# Reshaping a nanobody's interface with a pentapeptide repeat protein

The target is a pentapeptide repeat-containing protein from Rhodobacterales: MSRPLISASLMLGGLLASAEVAAAQDASDPENLQMMGRCQGCSFQQLDLHGRRMTGIDLSNSQLRDMEFNQAALNIGIFDQAVLENVSFTSANMKGVSFRGARLVNVRFDDANLQGADFEGAVMENTDLQAGLLCNTQMPDDTMDNSDCK

The starting binder is a nanobody (VHH): ELQLVESGGGLVQAGGSLTVSCAASGFTFSINAMGWSRQAPGKERELVAMIIGDNTLFYADTVEGRFTISRDNAKNTLYLQMNSLKPEDTAMYYCVASKERRISFFGDEYGYWGQGTQVTVSG

Predicted structure:
């Protein structure tokens, strides 16, 4: 028995692709992501997750676009190999977070706690790590930044 | 090959204290993160405490203020001092180490794990 998506594919090809992709990308809401705790290789966009508690969340290999994590609790979170575009972590608690090999485009870290964070091999565009609080922080170029240690 | 051997687990009354330790041996590389994970019956593993490098410490909210992690680099030994123990602290406690500056806490084999030591809190 054919599925609704198969019926849609009998129309002009462009229509089918657009409908299926859009639904997959926009299905998540903040409570679902927070409860999952782990979603490797997932895609998220346009979510407001400010102040959410997501300690140890694993979003490795994921794509995050137009997201807000301001003041979120993200300690020991894993974003390895993730692609982030237009994402804010302003004032987030990100102690021990990993961004190894991630691509960060237009990402804000203003006043984020990046103590012990790992950015080894990360590629950055329009992104300023010095806006965050750096202590025992592994930088993309295999150097250690201790500029904000107290 | 890196080996992690936990010890010091046992049965303790609620409100009591216990220290578990983890001896690391057999490694030829720098260990850049170590920590304690625990798994209670029927639950997923959770990271309890972690040291990244020499001085970046993390504690899970459920143990903050009651547990203290420390590392003696001269002895290659990791400690977890557990005070004010509660029945919900009952779990198998695993030592975990990584040459990277991170540890996965979902229990997947990623890094080096010990065999665990049982802590049981009664009362």
């Amino acid at each position: 028995m054919s599925r609704p998506l198969i019926s849609a594919s009998l129309m002009l090809g462009g229509l089918l692709a657009s409908a299926e992709v859009a639904a997959a990308q926009d299905a998540s809401d903040p409570e679902n992501l927070q409860m999952m705790g782990r979603c490797q290789g997932c895609s998220f966009q346009q979510l407001d997750l400010h102040g959410r508690r997501m300690t140890g969340i694993d979003l490795s290999n994921s794509q995050l676009r137009d997201m807000e994590f301001n003041q979120a609790a993200l300690n020991i979170g894993i974003f390895d190999q993730a692609v982030l575009e237009n994402v804010s972590f302003t004032s987030a608690n990100m102690k021990g977070v990993s961004f190894r090999g991630a691509r960060l485009v237009n990402v804000r870290f203003d006043d984020a706690n990046l103590q012990g964070a790992d950015f080894e091999g990360a590629v950055m565009e329009n992104t300023d790590l010095q806006a965050g609080l750096l202590c025992n922080t592994q930088m993309p170029d295999d150097t250690m930044d201790n500029s904000d240690c107290k | 090959e890196l080996q992690l051997v936990e010890s010091g687990g046992g049965l303790v009354q609620a409100g009591g204290s216990l220290t578990v330790s983890c001896a690391a041996s057999g490694f030829t590389f720098s260990i850049n993160a170590m920590g304690w994970s625990r798994q209670a019956p029927g639950k997923e593993r959770e990271l309890v405490a972690m040291i990244i490098g020499d001085n970046t410490l993390f504690y899970a909210d459920t143990v903050e203020g009651r547990f203290t992690i420390s590392r003696d680099n001269a002895k290659n030994t990791l400690y977890l001092q557990m005070n004010s123990l509660k029945p919900e602290d009952t779990a198998m406690y695993y030592c975990v180490a990584s040459k990277e500056r991170r540890i996965s806490f979902f229990g997947d084999e990623y890094g080096y794990w010990g065999q665990g030591t049982q802590v049981t809190v009664s009362g």

The site consists mostly of target loops. The binder's CDR2 lies across target Thr55, Asn75, Ile76, Lys95, Gln115 and Gly116, with hydrogen bonds to target Lys95 and Asn136. In CDR3, Arg101 also reaches target Asn136, Arg102 pairs with target Asp80, and Phe105 and Phe106 cover target Arg38, Gly56, Asp58 and Ile76. Numbering runs sequentially along each chain, without an antibody scheme.

All the structures and binding effects described here are computed predictions, not laboratory measurements.

## Variant 1: p.Thr56Gln

With p.Thr56Gln, the binder is predicted to hold the target less firmly than the starting design, our first incumbent. In CDR2, Thr56 nestles against target Lys95, Gln115 and Gly116 and hydrogen-bonds to target Asn136. The variant cannot be placed reliably, so we can only infer that the longer, more flexible glutamine fits this spot poorly.

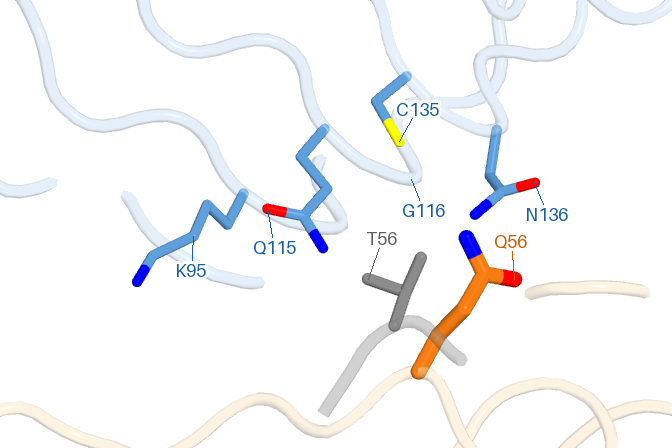
The p.Thr56Gln site, with the old side chain in gray, the new one in orange and target residues, including Lys95, Gln115 and Asn136, in blue. In every panel, a dashed line is a polar contact in that particular model; some don't hold up in repeat predictions, and the text doesn't count them.

## Variant 2: p.Gly53Ala, p.Thr56Ile, p.Phe58Arg and p.Arg102Tyr

For p.Gly53Ala, p.Thr56Ile, p.Phe58Arg and p.Arg102Tyr together, the predicted call is sharply reduced binding. No trustworthy pose emerges. Binder Gly53 only grazes target Asn136, but the other mutations remove a hydroxyl near that residue, a ring lying on target Thr55, Asn75 and Ile76, and the salt bridge to target Asp80. The blame cannot be divided among them.

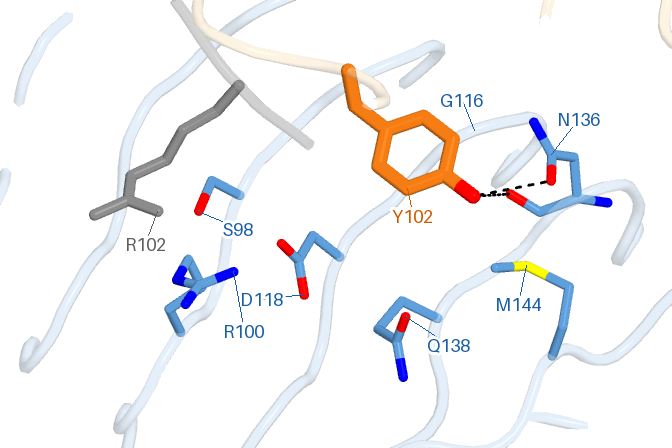
Close-up of p.Arg102Tyr with target Ser98, Arg100 and Asp118.

## Variant 3: p.Phe58Leu

Against this target, p.Phe58Leu is a predicted improvement on the incumbent. The binder shifts: where Phe58 rests on target Thr55, Asn75 and Ile76, leucine meets target Lys95, Gln115 and Gly116. Binder Thr56 and Leu57 give up contacts with target Lys95, and binder Arg101 leaves target Asp118. The smaller hydrophobe may allow a seating that outweighs those losses. Leu58 is carried forward.

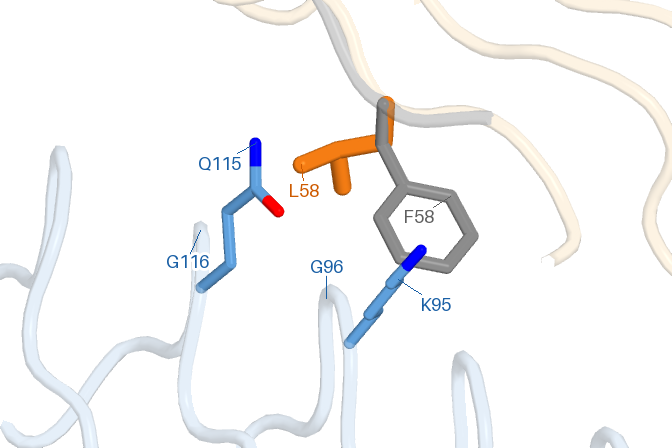
The p.Phe58Leu site beside target Lys95, Gln115 and Gly116, with the old binder laid onto the new pose.

## Variant 4: p.Phe105Arg and p.Glu109Arg

Per the model, p.Phe105Arg with p.Glu109Arg probably impairs recognition of the target. In CDR3, Phe105 covers target Thr55, Gly56 and Ile76, while arginine, in a shifted pose, keeps only the glycine contact. Binder position 109, previously without a steady partner, now brings a positive charge near target Arg38. Lost packing, repulsion or both could be responsible.

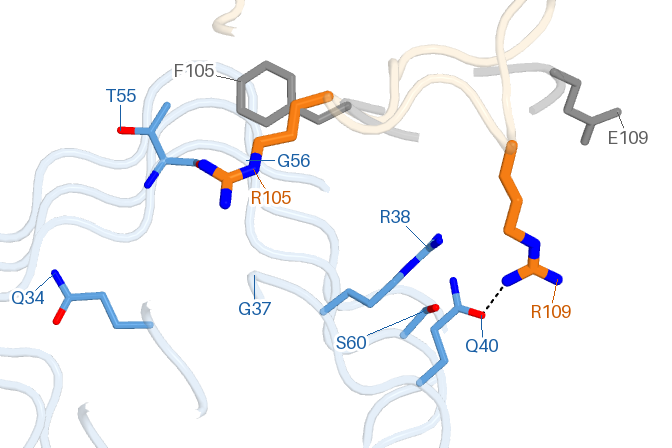
Close-up of p.Phe105Arg and p.Glu109Arg with target Arg38, Gln40, Thr55 and Gly56.

## Variant 5: p.Arg102Gln, p.Phe105Gln, p.Phe106Tyr and p.Tyr110Val

Predicted binding with p.Arg102Gln, p.Phe105Gln, p.Phe106Tyr and p.Tyr110Val worsens. Binder Gln102 touches target Ile78 and Ser98 but cannot form the salt bridge to target Asp80. Binder Gln105 retains only target Gly56, and Val110 loses a glancing contact with target Ile78. Binder Tyr106 adds a hydrogen bond to the backbone of target Gly37 and reaches target Asp58, apparently too little compensation.

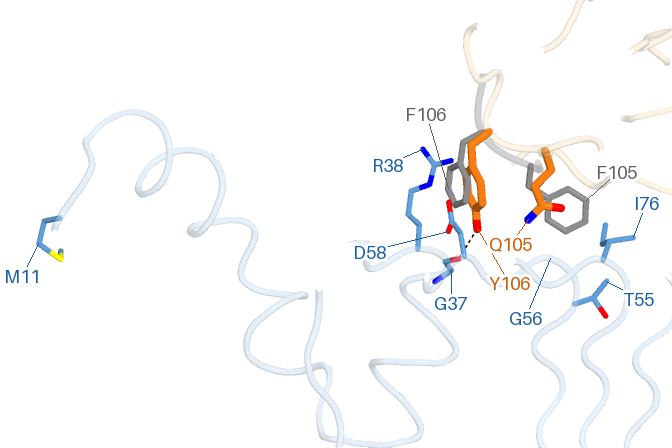
Close-up of p.Phe106Tyr and p.Phe105Gln with target Gly37, Arg38, Gly56 and Asp58.

## Variant 6: p.Arg102Glu

With p.Arg102Glu, the binder is expected to hold the target far less firmly. Binder Arg102 sits near a like charge, target Arg100, but also pairs with target Asp80. Reversing the charge leaves no dependable pose. The likely reading is that the salt bridge matters more than the repulsion, and that glutamate would face another carboxylate.

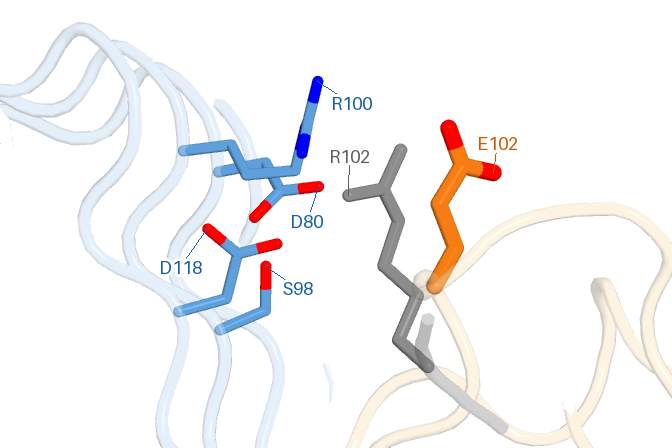
The p.Arg102Glu variant laid onto the earlier design's pose, near target Asp80, Ser98 and Arg100.

## Variant 7: p.Ser104Ile and p.Phe105Lys

For p.Ser104Ile with p.Phe105Lys, the predicted call is reduced binding. Binder Ser104 brushes target Arg38 and Ile78, whereas isoleucine finds no lasting partner. The pose moves, and binder Lys105 abandons the phenylalanine's patch to pair with target Asp80, close to target Arg100. Despite some gains elsewhere, binder Arg102 loses its packing against target Asp80 and Ser98, suggesting that the lysine intrudes on an occupied site.

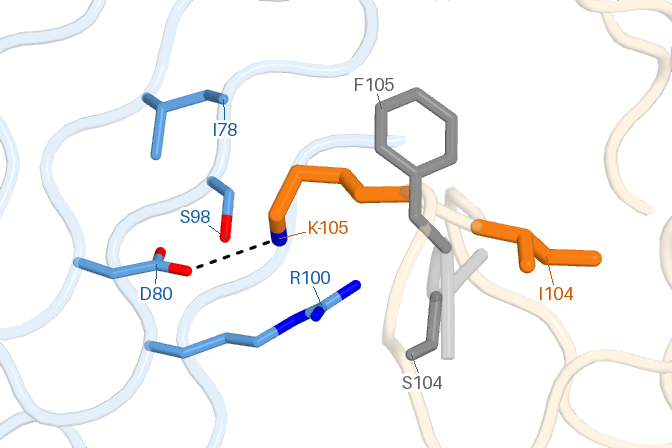
The p.Phe105Lys and p.Ser104Ile sites near target Ile78, Asp80 and Arg100, with the old binder laid onto the new pose.

## Variant 8: p.Glu100Asp and p.Glu109Arg

The pair p.Glu100Asp and p.Glu109Arg is a computed improvement on the incumbent. Neither glutamate has a steady contact. In the shifted pose, binder Asp100 just reaches target Arg100, while binder Arg109 forms a salt bridge with target Asp58 and hydrogen bonds with target Gln40 and Ser60. Binder Leu57 regains its backbone bond to target Lys95, though binder Asp108 loses a salt bridge to target Arg38.

Arg109 looks like the explanation, but in variant 4 it lands beside a positive charge, so its value seems to depend on the surrounding loop. Both mutations are carried forward.

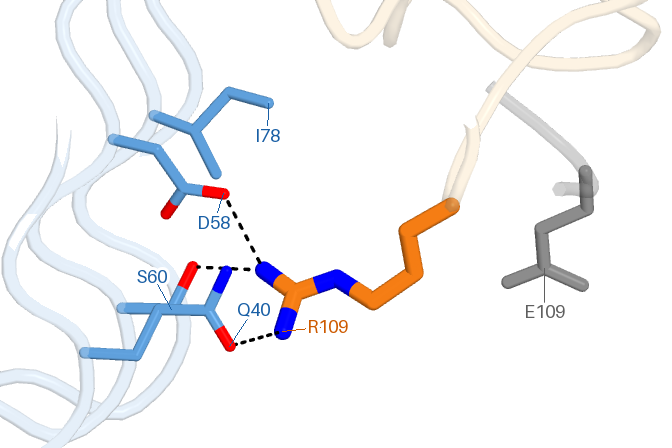
The p.Glu109Arg site with target Gln40, Asp58 and Ser60, the old binder laid onto the new pose.

## Variant 9: p.Leu58Phe

Per the model, p.Leu58Phe probably impairs recognition severely. Binder Leu58 now lies against target Asn75 and Lys95, and the restored ring takes target Thr55 and Asn75. Over in CDR3, Phe106 trades its backbone bond to target Arg38 for packing and leaves target Gly56, while Arg109 loses its bond to target Gln40. These distant changes may contribute, but do not readily explain so large a drop.

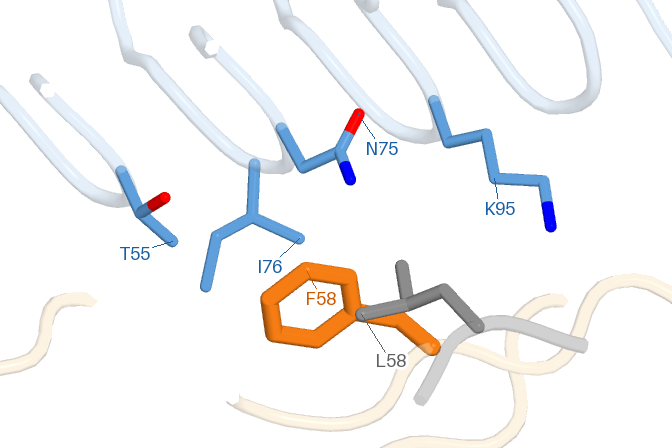
Close-up of p.Leu58Phe with target Thr55, Asn75, Ile76 and Lys95.

## Variant 10: p.Phe106Leu

Modelled binding with p.Phe106Leu worsens. Binder Phe106 spans target Gly37 and Gly56 and makes a backbone hydrogen bond to target Arg38. Leucine keeps only target Gly37, and binder Arg101 slips off target Met144. Glycines leave backbone exposed, which a broad, flat ring plausibly covers better than a branched chain.

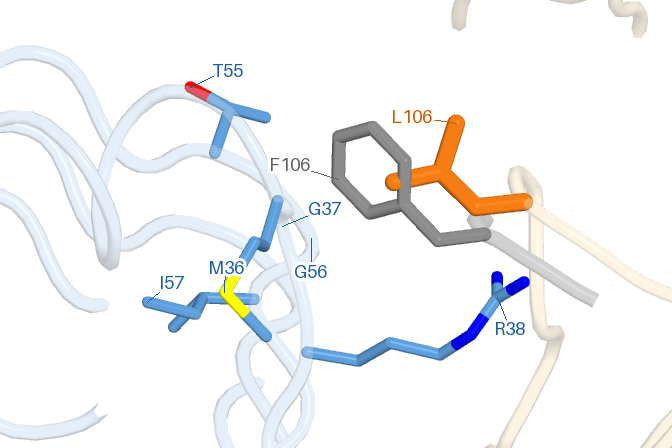
Close-up of p.Phe106Leu with target Gly37, Arg38 and Gly56.

## Variant 11: p.Lys99Pro and p.Phe105Arg

With p.Lys99Pro and p.Phe105Arg, the binder is predicted to hold the target about as firmly as before. Neither residue at binder position 99 engages the target steadily. Binder Arg105 loses the ring's contact with target Ile76 but stays on target Gly56 and hydrogen-bonds to the backbone of target Thr55. With some nearby repacking, this looks like an even trade, and the incumbent stays.

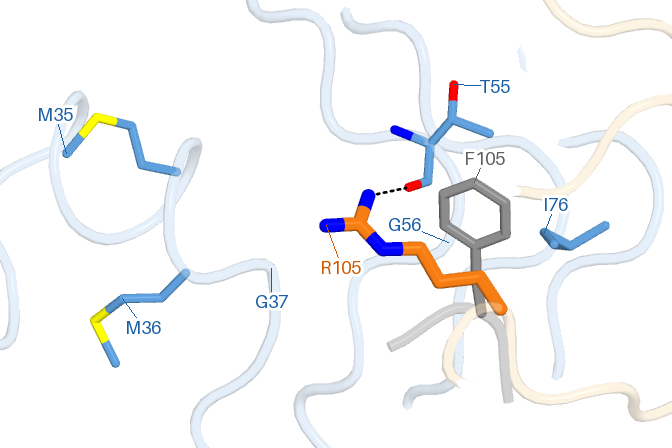
Close-up of p.Phe105Arg with target Thr55, Gly56 and Ile76.

## Variant 12: p.Ile52His

For p.Ile52His, the predicted call is greatly reduced binding. In CDR2, Ile52 makes a backbone hydrogen bond to target Asn136. Histidine could in principle keep that bond, yet the variant has no convincing pose, so the contact alone is no explanation. Perhaps the hydrophobic side chain helps hold the loop in shape.

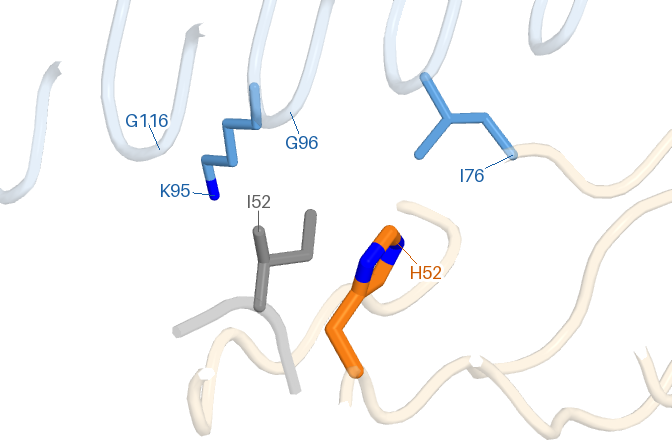
Close-up of p.Ile52His with target Ile76, Lys95, Gly96 and Gly116.

## Variant 13: p.Asp54Gly and p.Phe105Arg

Combining p.Asp54Gly and p.Phe105Arg gives essentially no predicted change from the incumbent. Glycine drops the aspartate's faint contact with target Asn136, to which binder Asn55 now hydrogen-bonds. Binder Arg105 again exchanges target Ile76 for the backbone of target Thr55. At target Arg38, binder Asp108 recovers its salt bridge while binder Phe106 loses its backbone bond. Gains and losses seem to cancel, and the incumbent is retained.

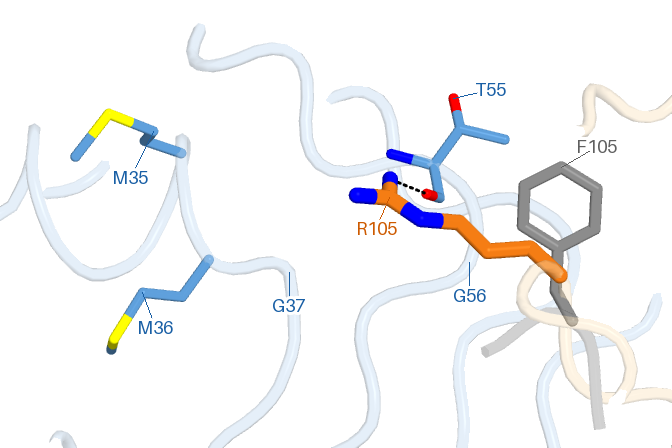
The p.Phe105Arg site near target Gly37, Thr55 and Gly56, with the old binder laid onto the new pose.

## Variant 14: p.Asp54Gly, p.Leu57Ile, p.Leu58Phe and p.Phe105Arg

Per the model, p.Asp54Gly, p.Leu57Ile, p.Leu58Phe and p.Phe105Arg together probably enhance recognition. Binder Ile57 keeps the backbone bond to target Lys95, and Phe58 covers target Thr55, Asn75 and Ile76. Binder Asn55 settles against target Asn136 and Arg105 bonds to the backbone of target Thr55, although Arg109 loses its bond to target Ser60.

Only positions 57 and 58 distinguish this design from variant 13, yet p.Leu58Phe alone fares very badly in variant 9. Here the ring also reaches target Ile76, which binder Phe105 has vacated, so the mutations may cooperate. All four are carried forward.

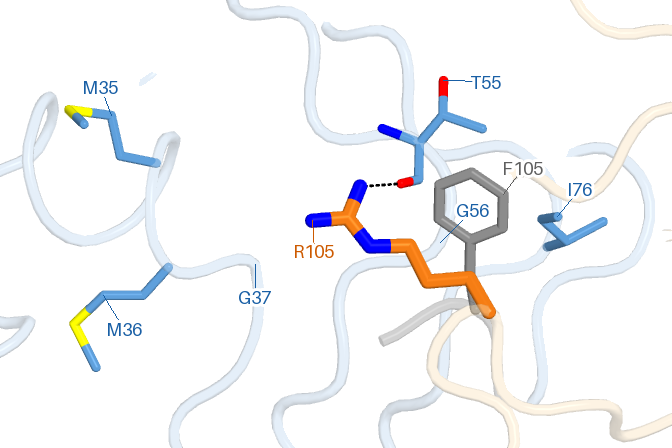
Close-up of p.Phe105Arg among target Met36, Thr55, Gly56 and Ile76.

## Variant 15: p.Asn55Ser and p.Phe58Asp

Computed binding with p.Asn55Ser and p.Phe58Asp worsens dramatically. Binder Ser55 keeps the hydrogen bond to target Asn136 but not the packing. Binder Asp58 gains a hydrogen bond to target Asn75 and a salt bridge to target Lys95, while leaving target Thr55 and Ile76. CDR3 also loses contacts with target Gln40 and Met144. The new polar pairs apparently cannot repay these losses, though neither mutation is tested alone.

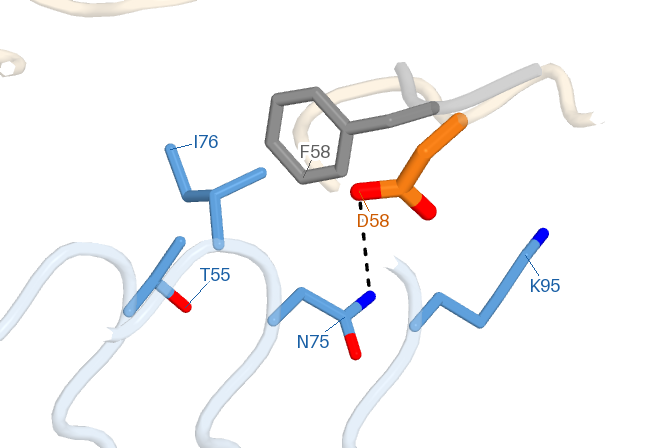
Close-up of p.Phe58Asp with target Thr55, Asn75, Ile76 and Lys95.

## Variant 16: p.Ile52Thr

With p.Ile52Thr, the binder is predicted to hold the target much less firmly. There is no reliable pose in which to check the backbone bond to target Asn136. Threonine preserves isoleucine's branching but is smaller and polar. Taken with the histidine result, this suggests a need for hydrophobic bulk.

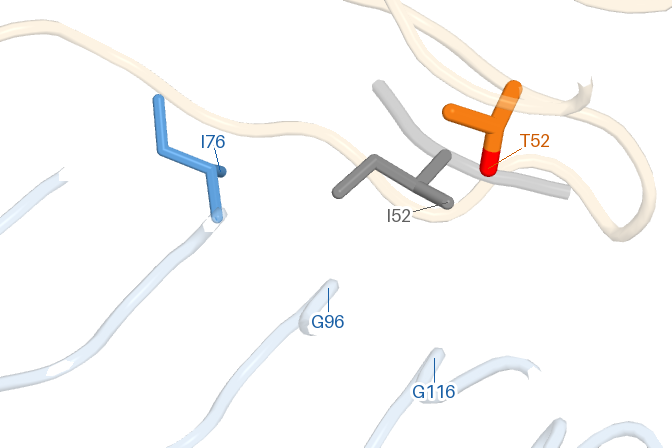
Close-up of p.Ile52Thr with target Ile76, Gly96 and Gly116.

## The resulting design

The best design overall is variant 14: ELQLVESGGGLVQAGGSLTVSCAASGFTFSINAMGWSRQAPGKERELVAMIIGGNTIFYADTVEGRFTISRDNAKNTLYLQMNSLKPEDTAMYYCVASKDRRISRFGDRYGYWGQGTQVTVSG

It carries p.Asp54Gly, p.Leu57Ile, p.Glu100Asp, p.Phe105Arg and p.Glu109Arg, with position 58 back at phenylalanine. It is predicted to bind far better than the starting design, with moderate confidence in the modelled interface.

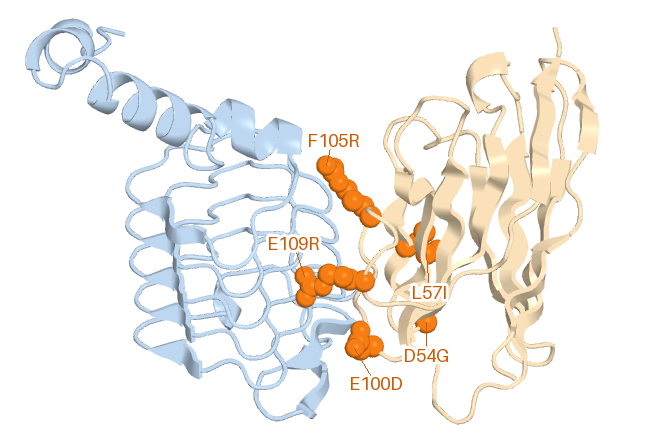
The whole final complex, with the target pale blue, the binder pale orange and side chains that differ from the start as orange spheres.

## What this target wants from a binder

In CDR2, the predictions favor isoleucine at 52 and threonine at 56, which join binder Asn55 in bonding to target Asn136. Binder position 58 does best with a hydrophobe, leucine or phenylalanine depending on the other residues present. Both variants that put a charge there fare very badly, though each has other mutations.

In CDR3, they favor Arg102 opposite target Asp80, phenylalanine at 106 over target Gly37, and Arg109, introduced alongside Asp100, reaching target Asp58 and Gln40. Binder Arg101 contacts the region around target Asn136 but is never varied. Binder position 105 accepts phenylalanine, or an arginine that can reach the backbone of target Thr55.

The predictions argue against polar replacements at binder position 52, an acid at 102, a smaller side chain at 106 and, more tentatively, positive charge beside target Arg38. A new salt bridge does not guarantee a better prediction, especially when it comes at the expense of packing.